# Antibody binding at a ChrB C-terminal domain

The target is a bacterial ChrB C-terminal domain-containing protein, possibly just one domain of it. Its site combines helices and adjoining loops, where aromatic and aliphatic side chains sit among charged ones.

Target sequence: MKWITRERPKVDRIACPWLILRFIDCDAEFLYVPGDDVMRIAAQQRATPYDVPGVELGHHGELCSFDAFVRKYRLADPAVHRLAQIVRGADTGCLHLAPESAGLYAVSVGMSRTFADDHEQLRHGLVLYDALYAWCESGVRS

The binder is an antibody Fv, numbered sequentially along each of its heavy and light chains.

Starting design: VH: QVQLVQSGAEVKKPGASVKVSCKAFGYIFPAAKIHWVRQAPGQGLEWVGWIRLSNGGTNYAQKFQGRVTMTRDTSISTAYMELSRLRSDDTAVYYCARFPLSELSSGIWGQGTMVTVSS VL: DIQMTQSPSSVSASVGDRVTIACRASESVYFFVNWYQQRPGKAPQLLIYAAEDLESGVPSRFSGSGSGTDFTLTINSLQPEDFATYYCQQYYSLPLTFGGGTKLEIK

Predicted complex (target, then binder):
């Protein structure tokens, strides 16, 4: 399945592809396009838009797009729920929401600045989120 | 569609090791874990640990740390649990299981492998 | 480790009865509780995950409820095939732990 969002990702637009690949659709293909083109290209390519205004898999209230995926797909993994809190803090600017949120924000901004190619950023981001998920799997610190 | 098939029953002497296999058929999401759970005759269920087939990451219950090793062979979609320095209270049925991660995946248990430790 | 205390340890009931089985966690596990059915000589089978979500193919007479530390499995209108042992299990924190089981017997 094809998934599409705005180019130049930072937090949500890397975290959500990680969640999709690991829990939802292991054969997912990701498109990063200019924000004004997302909905048009989604129709042309039969891709599912996320983290853009007005879509189901976007921000709702105080929740980020990662939270929308957790709700829609009824993810029941406690490590995913712990990770969702960290991502929400980083993505919505509530950096105190979890101890890791400020660090995730800083690293995410740094990665966006380091990689001009969004797919290269994503490849490295998968390692980052695998590691952060493994951190959340302990459960002991909750 | 997903099925877990385990190796056959084993009889071992105290001090020996046993290695049980668990072959997965069908699709398994990359984040999925194979859990090992044992049940002594007439007793309840006890978690031994898990392994993630995709990368080999493991976590063991403290009780088994140092005696259990979980491995996998991705070419044949098989997980293994090896328990060393066996003693009579290790006699149990050993199950492998996948727990659901979402509504897209289901909970599946292997048929169990009886391991008997006796002189 | 989080202890799961299950009660009663056994219950006798008749076909058509309603049975409730309780499970208490020693600390909050939020909603991360599974319920299993195990028939004699068989592997456990998942009934309920995430405290209240019914596994695919499980009859609607089974239901789960609770959050935090107190959880229940309810079986409405018992059928002959429901006479088995039932286990709760938390999966919030490692190590994963099971309740001691509830044996449901025909009266």
């Amino acid at each position: 399945m094809k998934w599409i969002t705005r180019e130049r990702p930072k937090v949500d637009r890397i975290a959500c592809p990680w969640l999709i690949l690991r829990f939802i659709d292991c054969d997912a293909e990701f498109l990063y396009v200019p924000g004004d083109d997302v909905m048009r290209i989604a129709a042309q390519q039969r891709a599912t838009p996320y983290d853009v205004p007005g879509v189901e898999l976007g921000h709702h209230g105080e929740l980020c797009s990662f939270d929308a995926f957790v709700r829609k797909y009824r993810l029941a993994d406690p490590a995913v729920h712990r990770l969702a809190q960290i991502v929400r803090g980083a993505d919505t600017g509530c950096l105190h929401l979890a101890p890791e949120s400020a660090g995730l924000y800083a690293v995410s901004v740094g990665m966006s600045r380091t990689f001009a190619d969004d797919h290269e950023q994503l490849r490295h981001g998968l390692v980052l989120y695998d590691a952060l998920y493994a951190w959340c799997e302990s459960g002991v610190r909750s | 569609q997903v099925q877990l098939v385990q190796s056959g029953a084993e009889v071992k002497k105290p001090g020996a090791s046993v290695k049980v296999s668990c072959k997965a058929f069908g699709y398994i999401f990359p984040a999925a874990k194979i859990h090992w759970v044992r049940q002594a005759p007439g007793q309840g269920l006890e978690w031994v640990g898990w392994i993630r087939l995709s990368n080999g990451g493991t976590n063991y219950a403290q009780k088994f740390q140092g005696r259990v090793t979980m491995t996998r062979d991705t070419s044949i979609s098989t997980a293994y649990m090896e328990l060393s320095r066996l003693r009579s209270d290790d006699t149990a049925v050993y199950y492998c299981a996948r727990f659901p991660l979402s509504e897209l995946s289901s909970g599946i248990w292997g048929q169990g492998t009886m391991v008997t430790v006796s002189s | 480790d989080i202890q799961m205390t299950q009660s009663p340890s056994s219950v006798s009931a008749s076909v058509g009865d309603r049975v409730t089985i309780a499970c208490r966690a020693s600390e909050s596990v939020y909603f991360f509780v599974n319920w299993y059915q195990q028939r004699p000589g068989k592997a456990p089978q998942l009934l309920i995950y995430a405290a209240e979500d019914l596994e695919s193919g499980v009859p609607s007479r089974f239901s789960g409820s609770g959050s935090g530390t107190d959880f229940t499995l309810t079986i409405n209108s018992l059928q002959p095939e429901d006479f088995a042992t039932y286990y709760c299990q938390q999966y919030y924190s490692l190590p994963l732990t099971f309740g001691g089981g509830t044996k449901l017997e025909i009266k």

However plausible they look, all structures and binding outcomes here are computed, not measured. Each trial modifies the baseline, the best design so far.

## The heavy-chain loops around target Phe23 and Glu137

Trial 1. Does heavy F29W/R52S with light F32V enhance binding?

Prediction: No, it greatly reduces binding. In the baseline, heavy Phe29 in CDR-H1 rests against target Phe23 and Ile24, heavy Arg52 forms a salt bridge with target Glu137, and light Phe32 covers target Ala76, Pro78 and His81. The variant cannot be placed reliably on the target, and no single swap can be blamed.

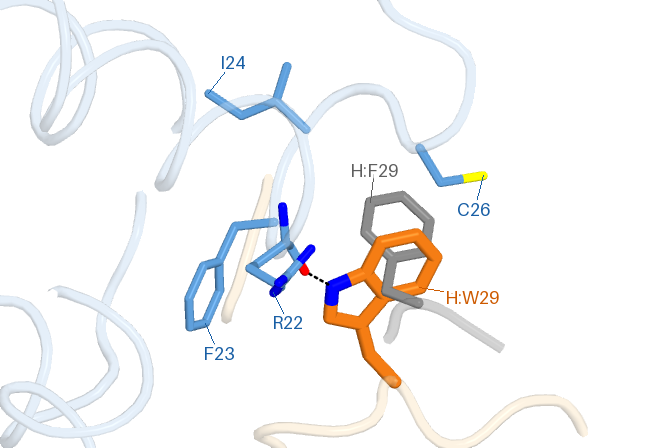
Heavy F29W beside target Arg22, Phe23, Ile24 and Cys26, with the old side chain gray, the new one orange and target residues blue. Here and below, any dashes link polar atoms that lie close in one sampled model; some don't hold up in repeat predictions, and the text doesn't count them.

Trial 2. Is there any binding benefit from heavy W50R?

Prediction: None, it is a liability. Heavy Trp50 in CDR-H2 lies against target Glu137, whereas arginine only grazes it, and heavy Ala31 loses its backbone hydrogen bond to target Arg22. With heavy Lys33 and Arg52 already pairing with that glutamate, another positive charge may be poor compensation for the ring.

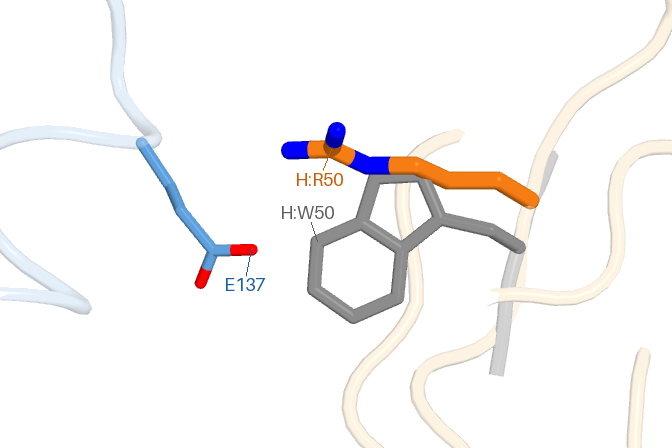
Heavy W50R beside target Glu137.

Trial 3. Is heavy F29L an improvement or a regression over the baseline?

Prediction: An improvement, and it is carried forward. Leucine keeps the contact with target Phe23 but, in this model, not with Ile24. Lost contacts do not explain a gain, though a smaller hydrophobic side chain may settle more easily here.

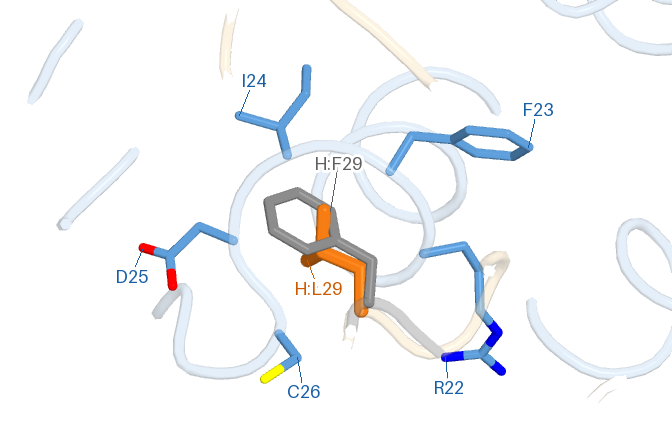
Heavy F29L beside the target stretch from Arg22 to Cys26.

Trial 4. Could you say whether heavy L101S is a favourable change?

Prediction: No, it is unfavourable. Serine at this CDR-H3 position preserves the backbone hydrogen bond to target Ala76 but gives up leucine's contact with target Phe23. It is probably too short and polar to cover that ring.

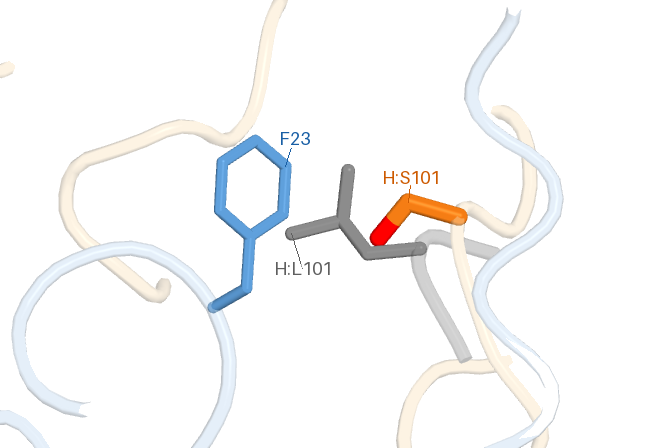
Heavy L101S beside target Phe23.

## The target surface from Tyr73 to His81

Trial 5. For heavy E103I with light Y30R/D53Y, in which direction does binding move, if any?

Prediction: Upward, and all three swaps join the baseline. Heavy Glu103 in CDR-H3 and light Asp53 in CDR-L2 each form a salt bridge with target Arg74. Their replacements lie against that arginine without charge pairing, and heavy Ile103 retains the packing and backbone hydrogen bond with target Tyr73. In CDR-L1, light Arg30 brushes target His81, where tyrosine has no lasting contact.

Exposed salt bridges compete with water, so covering the arginine's flat head and aliphatic stem may be worth more. The swaps arrive together, however, and none earns the credit alone.

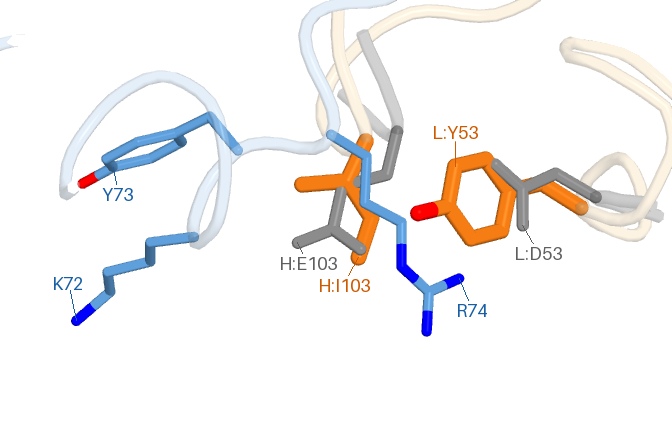
Heavy E103I and light D53Y beside target Lys72, Tyr73 and Arg74.

Trial 6. Suppose light F31M is introduced. What happens to binding?

Prediction: Probably little change, so the baseline stays. Phenylalanine and methionine both reach from CDR-L1 to target His81, suggesting that this contact does not require an aromatic ring.

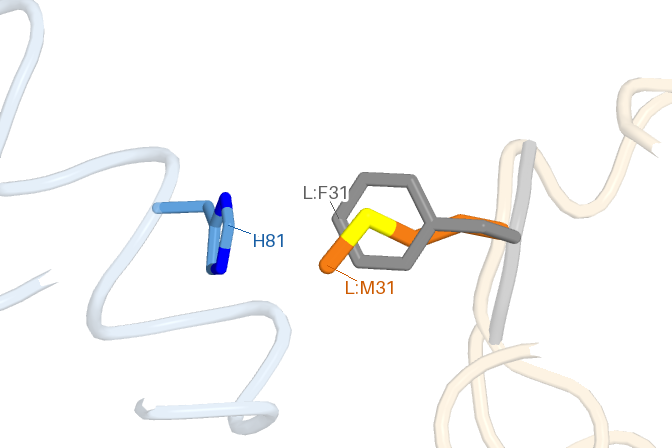
Light F31M beside target His81.

## CDR-H1, CDR-H3 and the light-chain rim

Trial 7. Does heavy A31G with light F31Y/Y92Q enhance binding?

Prediction: No, it reduces binding. Heavy Gly31 keeps the backbone hydrogen bond to target Arg22 but lacks alanine's packing against Arg22 and Phe23. Light Tyr31 loses hold of target His81, while light Gln92 trades a faint touch on target Pro78 for a backbone hydrogen bond to Arg82. Lost packing may outweigh the polar contacts gained here and elsewhere, though the swaps cannot be separated.

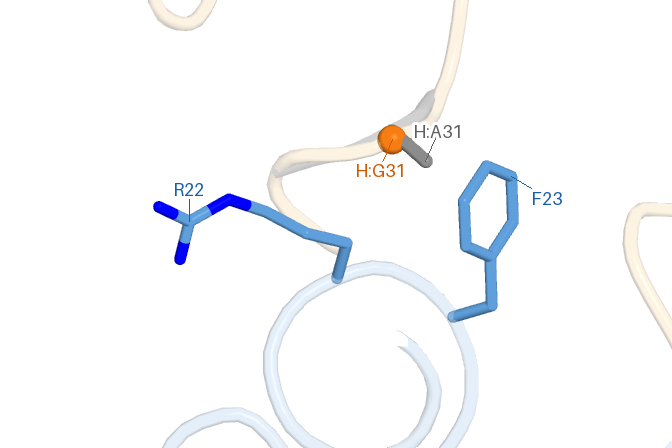
Heavy A31G beside target Arg22 and Phe23.

Trial 8. Any binding benefit from light L96H?

Prediction: No benefit, no harm, and leucine stays. Neither side chain at this CDR-L3 position makes lasting contact with the target, which probably explains the indifference.

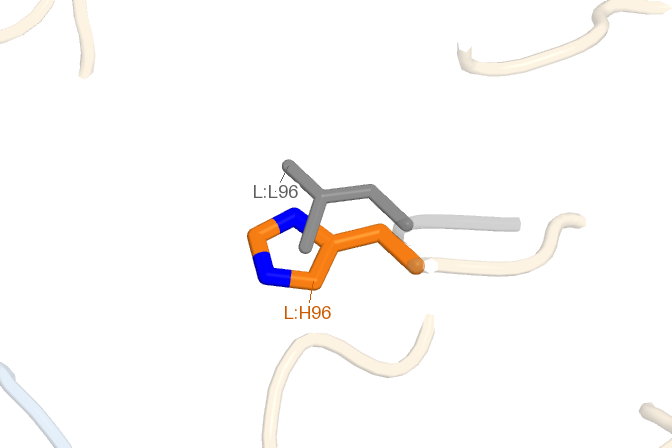
Light L96H, with no target residue close enough to draw.

Trial 9. Is heavy A31F/I103P with light Y92G an improvement or a regression?

Prediction: A regression. Heavy Phe31 reaches beyond target Arg22 and Phe23 to Trp18 and Tyr133, but the backbone hydrogen bond to Arg22 disappears. Heavy Pro103, which has no amide hydrogen, still meets target Arg74 but loses both packing and the backbone bond with Tyr73. Light Gly92 gains a backbone bond to target Arg82. Disturbed backbone pairing in the heavy loops is a plausible cause, although no swap is tested alone.

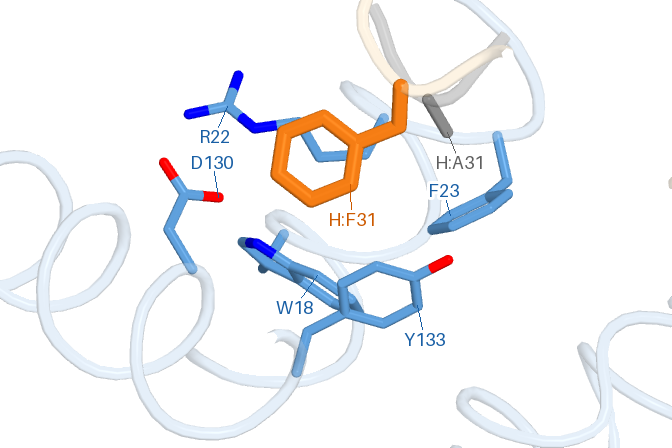
Heavy A31F beside target Trp18, Arg22, Phe23 and Tyr133.

Trial 10. Would you call heavy L101Q a favourable change?

Prediction: No, unfavourable. Like leucine, glutamine lies against target Phe23, and it restores the backbone bond to target Ala76 that the baseline has lacked since trial 5. Meanwhile, heavy Leu29 loses the contacts it now makes with target Ile24 and Asp25. Burying a polar amide beside an aromatic ring may cost more than the bond returns.

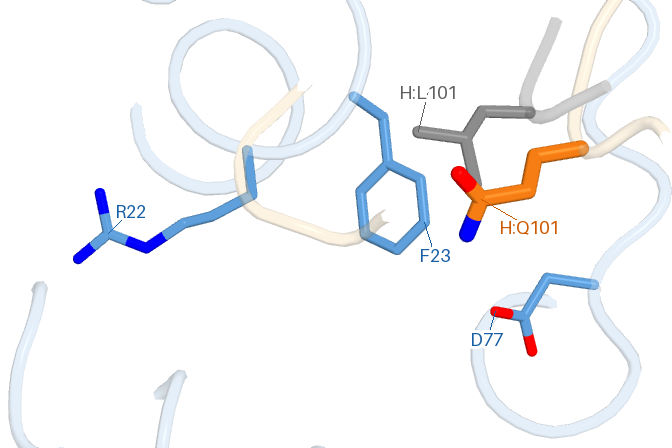
Heavy L101Q beside target Arg22, Phe23 and Asp77.

Trial 11. For light Y92N, which way does binding shift, if at all?

Prediction: Neither way, so the baseline holds. Tyrosine in CDR-L3 only skims target Pro78, and asparagine only skims Pro78 and Val140. Neither seems to contribute much.

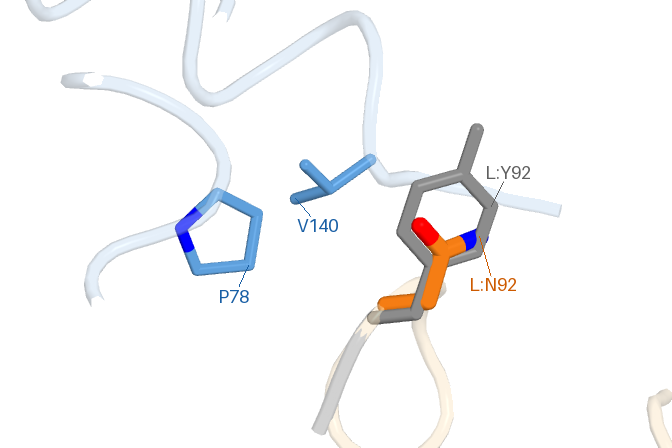
Light Y92N beside target Pro78 and Val140.

Trial 12. Suppose heavy L101W goes into the binder. What happens?

Prediction: Binding probably weakens sharply. Tryptophan keeps leucine's contact with target Phe23 and adds hydrogen bonds to the backbones of target Phe23 and Ala76. Yet heavy Leu29 parts from target Ile24 and Asp25, and heavy Ser102 shifts from target Tyr73 to Leu75. Glutamine produces the same shifts, so they do not explain the larger loss. The bulky ring may strain the fit.

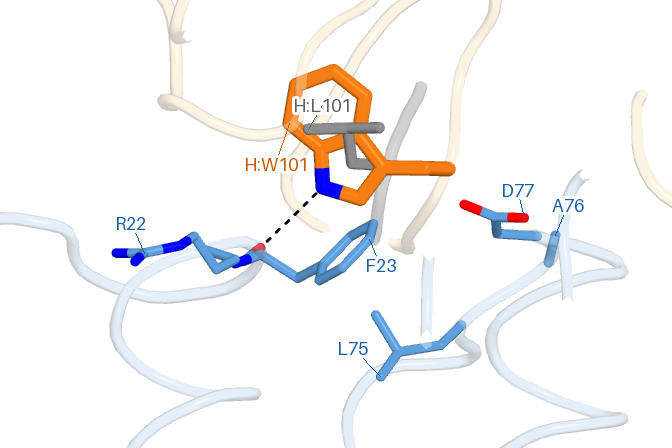
Heavy L101W beside target Phe23, Leu75, Ala76 and Asp77.

## The CDR-H1 and CDR-H2 flank

Trial 13. Does heavy L29V/P30A with light F31L enhance binding?

Prediction: No, it reduces binding. Heavy Val29 keeps target Phe23 but misses Ile24 and Asp25. Heavy Ala30 keeps target Arg22 but misses Cys26, and light Leu31 no longer holds target His81. Each smaller side chain gives up some packing, so any or all could be responsible.

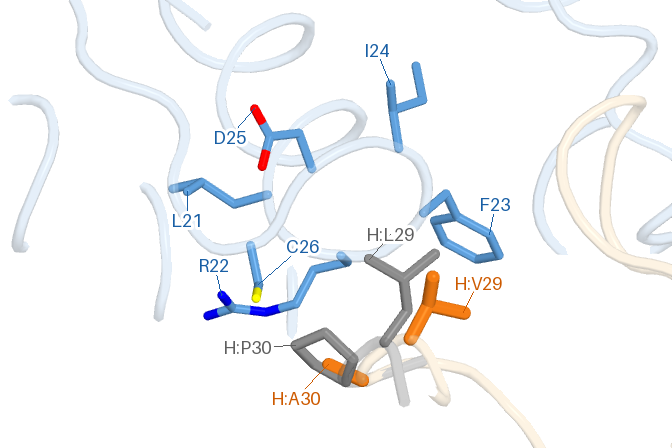
Heavy L29V/P30A beside the target stretch from Leu21 to Cys26.

Trial 14. Is there any binding benefit from heavy L53P?

Prediction: No benefit and no harm, leaving the baseline unchanged. Neither residue engages the target consistently, and CDR-H2 apparently accommodates proline's restricted backbone here.

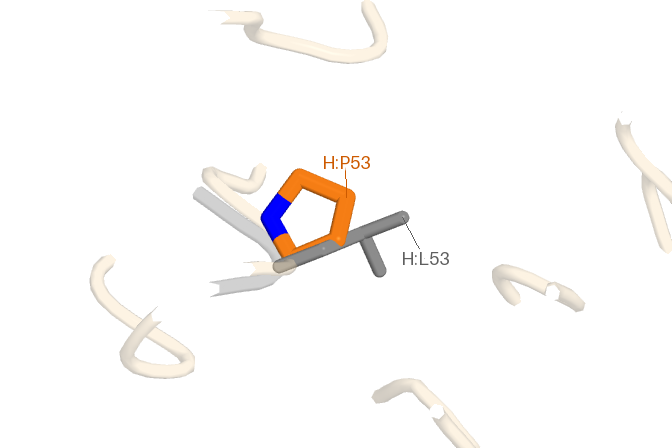
Heavy L53P, with no target residue near enough to show.

## The whole interface

The best design comes from trial 5 and carries heavy F29L/E103I and light Y30R/D53Y. It is predicted to bind far better than the start, with a confidently modelled interface.

Final design: VH: QVQLVQSGAEVKKPGASVKVSCKAFGYILPAAKIHWVRQAPGQGLEWVGWIRLSNGGTNYAQKFQGRVTMTRDTSISTAYMELSRLRSDDTAVYYCARFPLSILSSGIWGQGTMVTVSS VL: DIQMTQSPSSVSASVGDRVTIACRASESVRFFVNWYQQRPGKAPQLLIYAAEYLESGVPSRFSGSGSGTDFTLTINSLQPEDFATYYCQQYYSLPLTFGGGTKLEIK

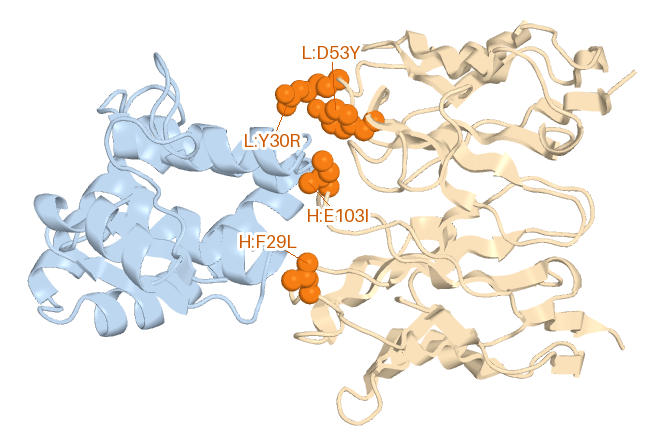
The final complex, with the target pale blue, the binder pale orange and side chains that differ from the start as orange spheres.

So what does this target want? Around target Phe23, the predictions favour medium-sized hydrophobic side chains. Leucine beats phenylalanine at heavy 29, and beats serine, glutamine and especially tryptophan at heavy 101. Beside target Glu137, they favour tryptophan over arginine at heavy 50, while heavy Lys33 and Arg52 supply the salt bridges.

More tentatively, because the evidence comes from combined swaps, they favour heavy Pro30 and Ala31 against target Arg22, and uncharged packing from heavy Ile103 and light Tyr53 around target Arg74. Light Phe32, Tyr49 and Tyr91 provide aromatic cover across target Ala76, Pro78 and His81, though none is tested alone. Light 31 accepts phenylalanine or methionine, and light 92, light 96 and heavy 53 tolerate the single swaps tried.

The predictions argue against polar or oversized residues at heavy 101, against trimming CDR-H1 contacts wholesale, and against combinations that break backbone pairing with target Arg22 and Tyr73. On this surface, extra hydrogen bonds appear to be no substitute for side chains that fit.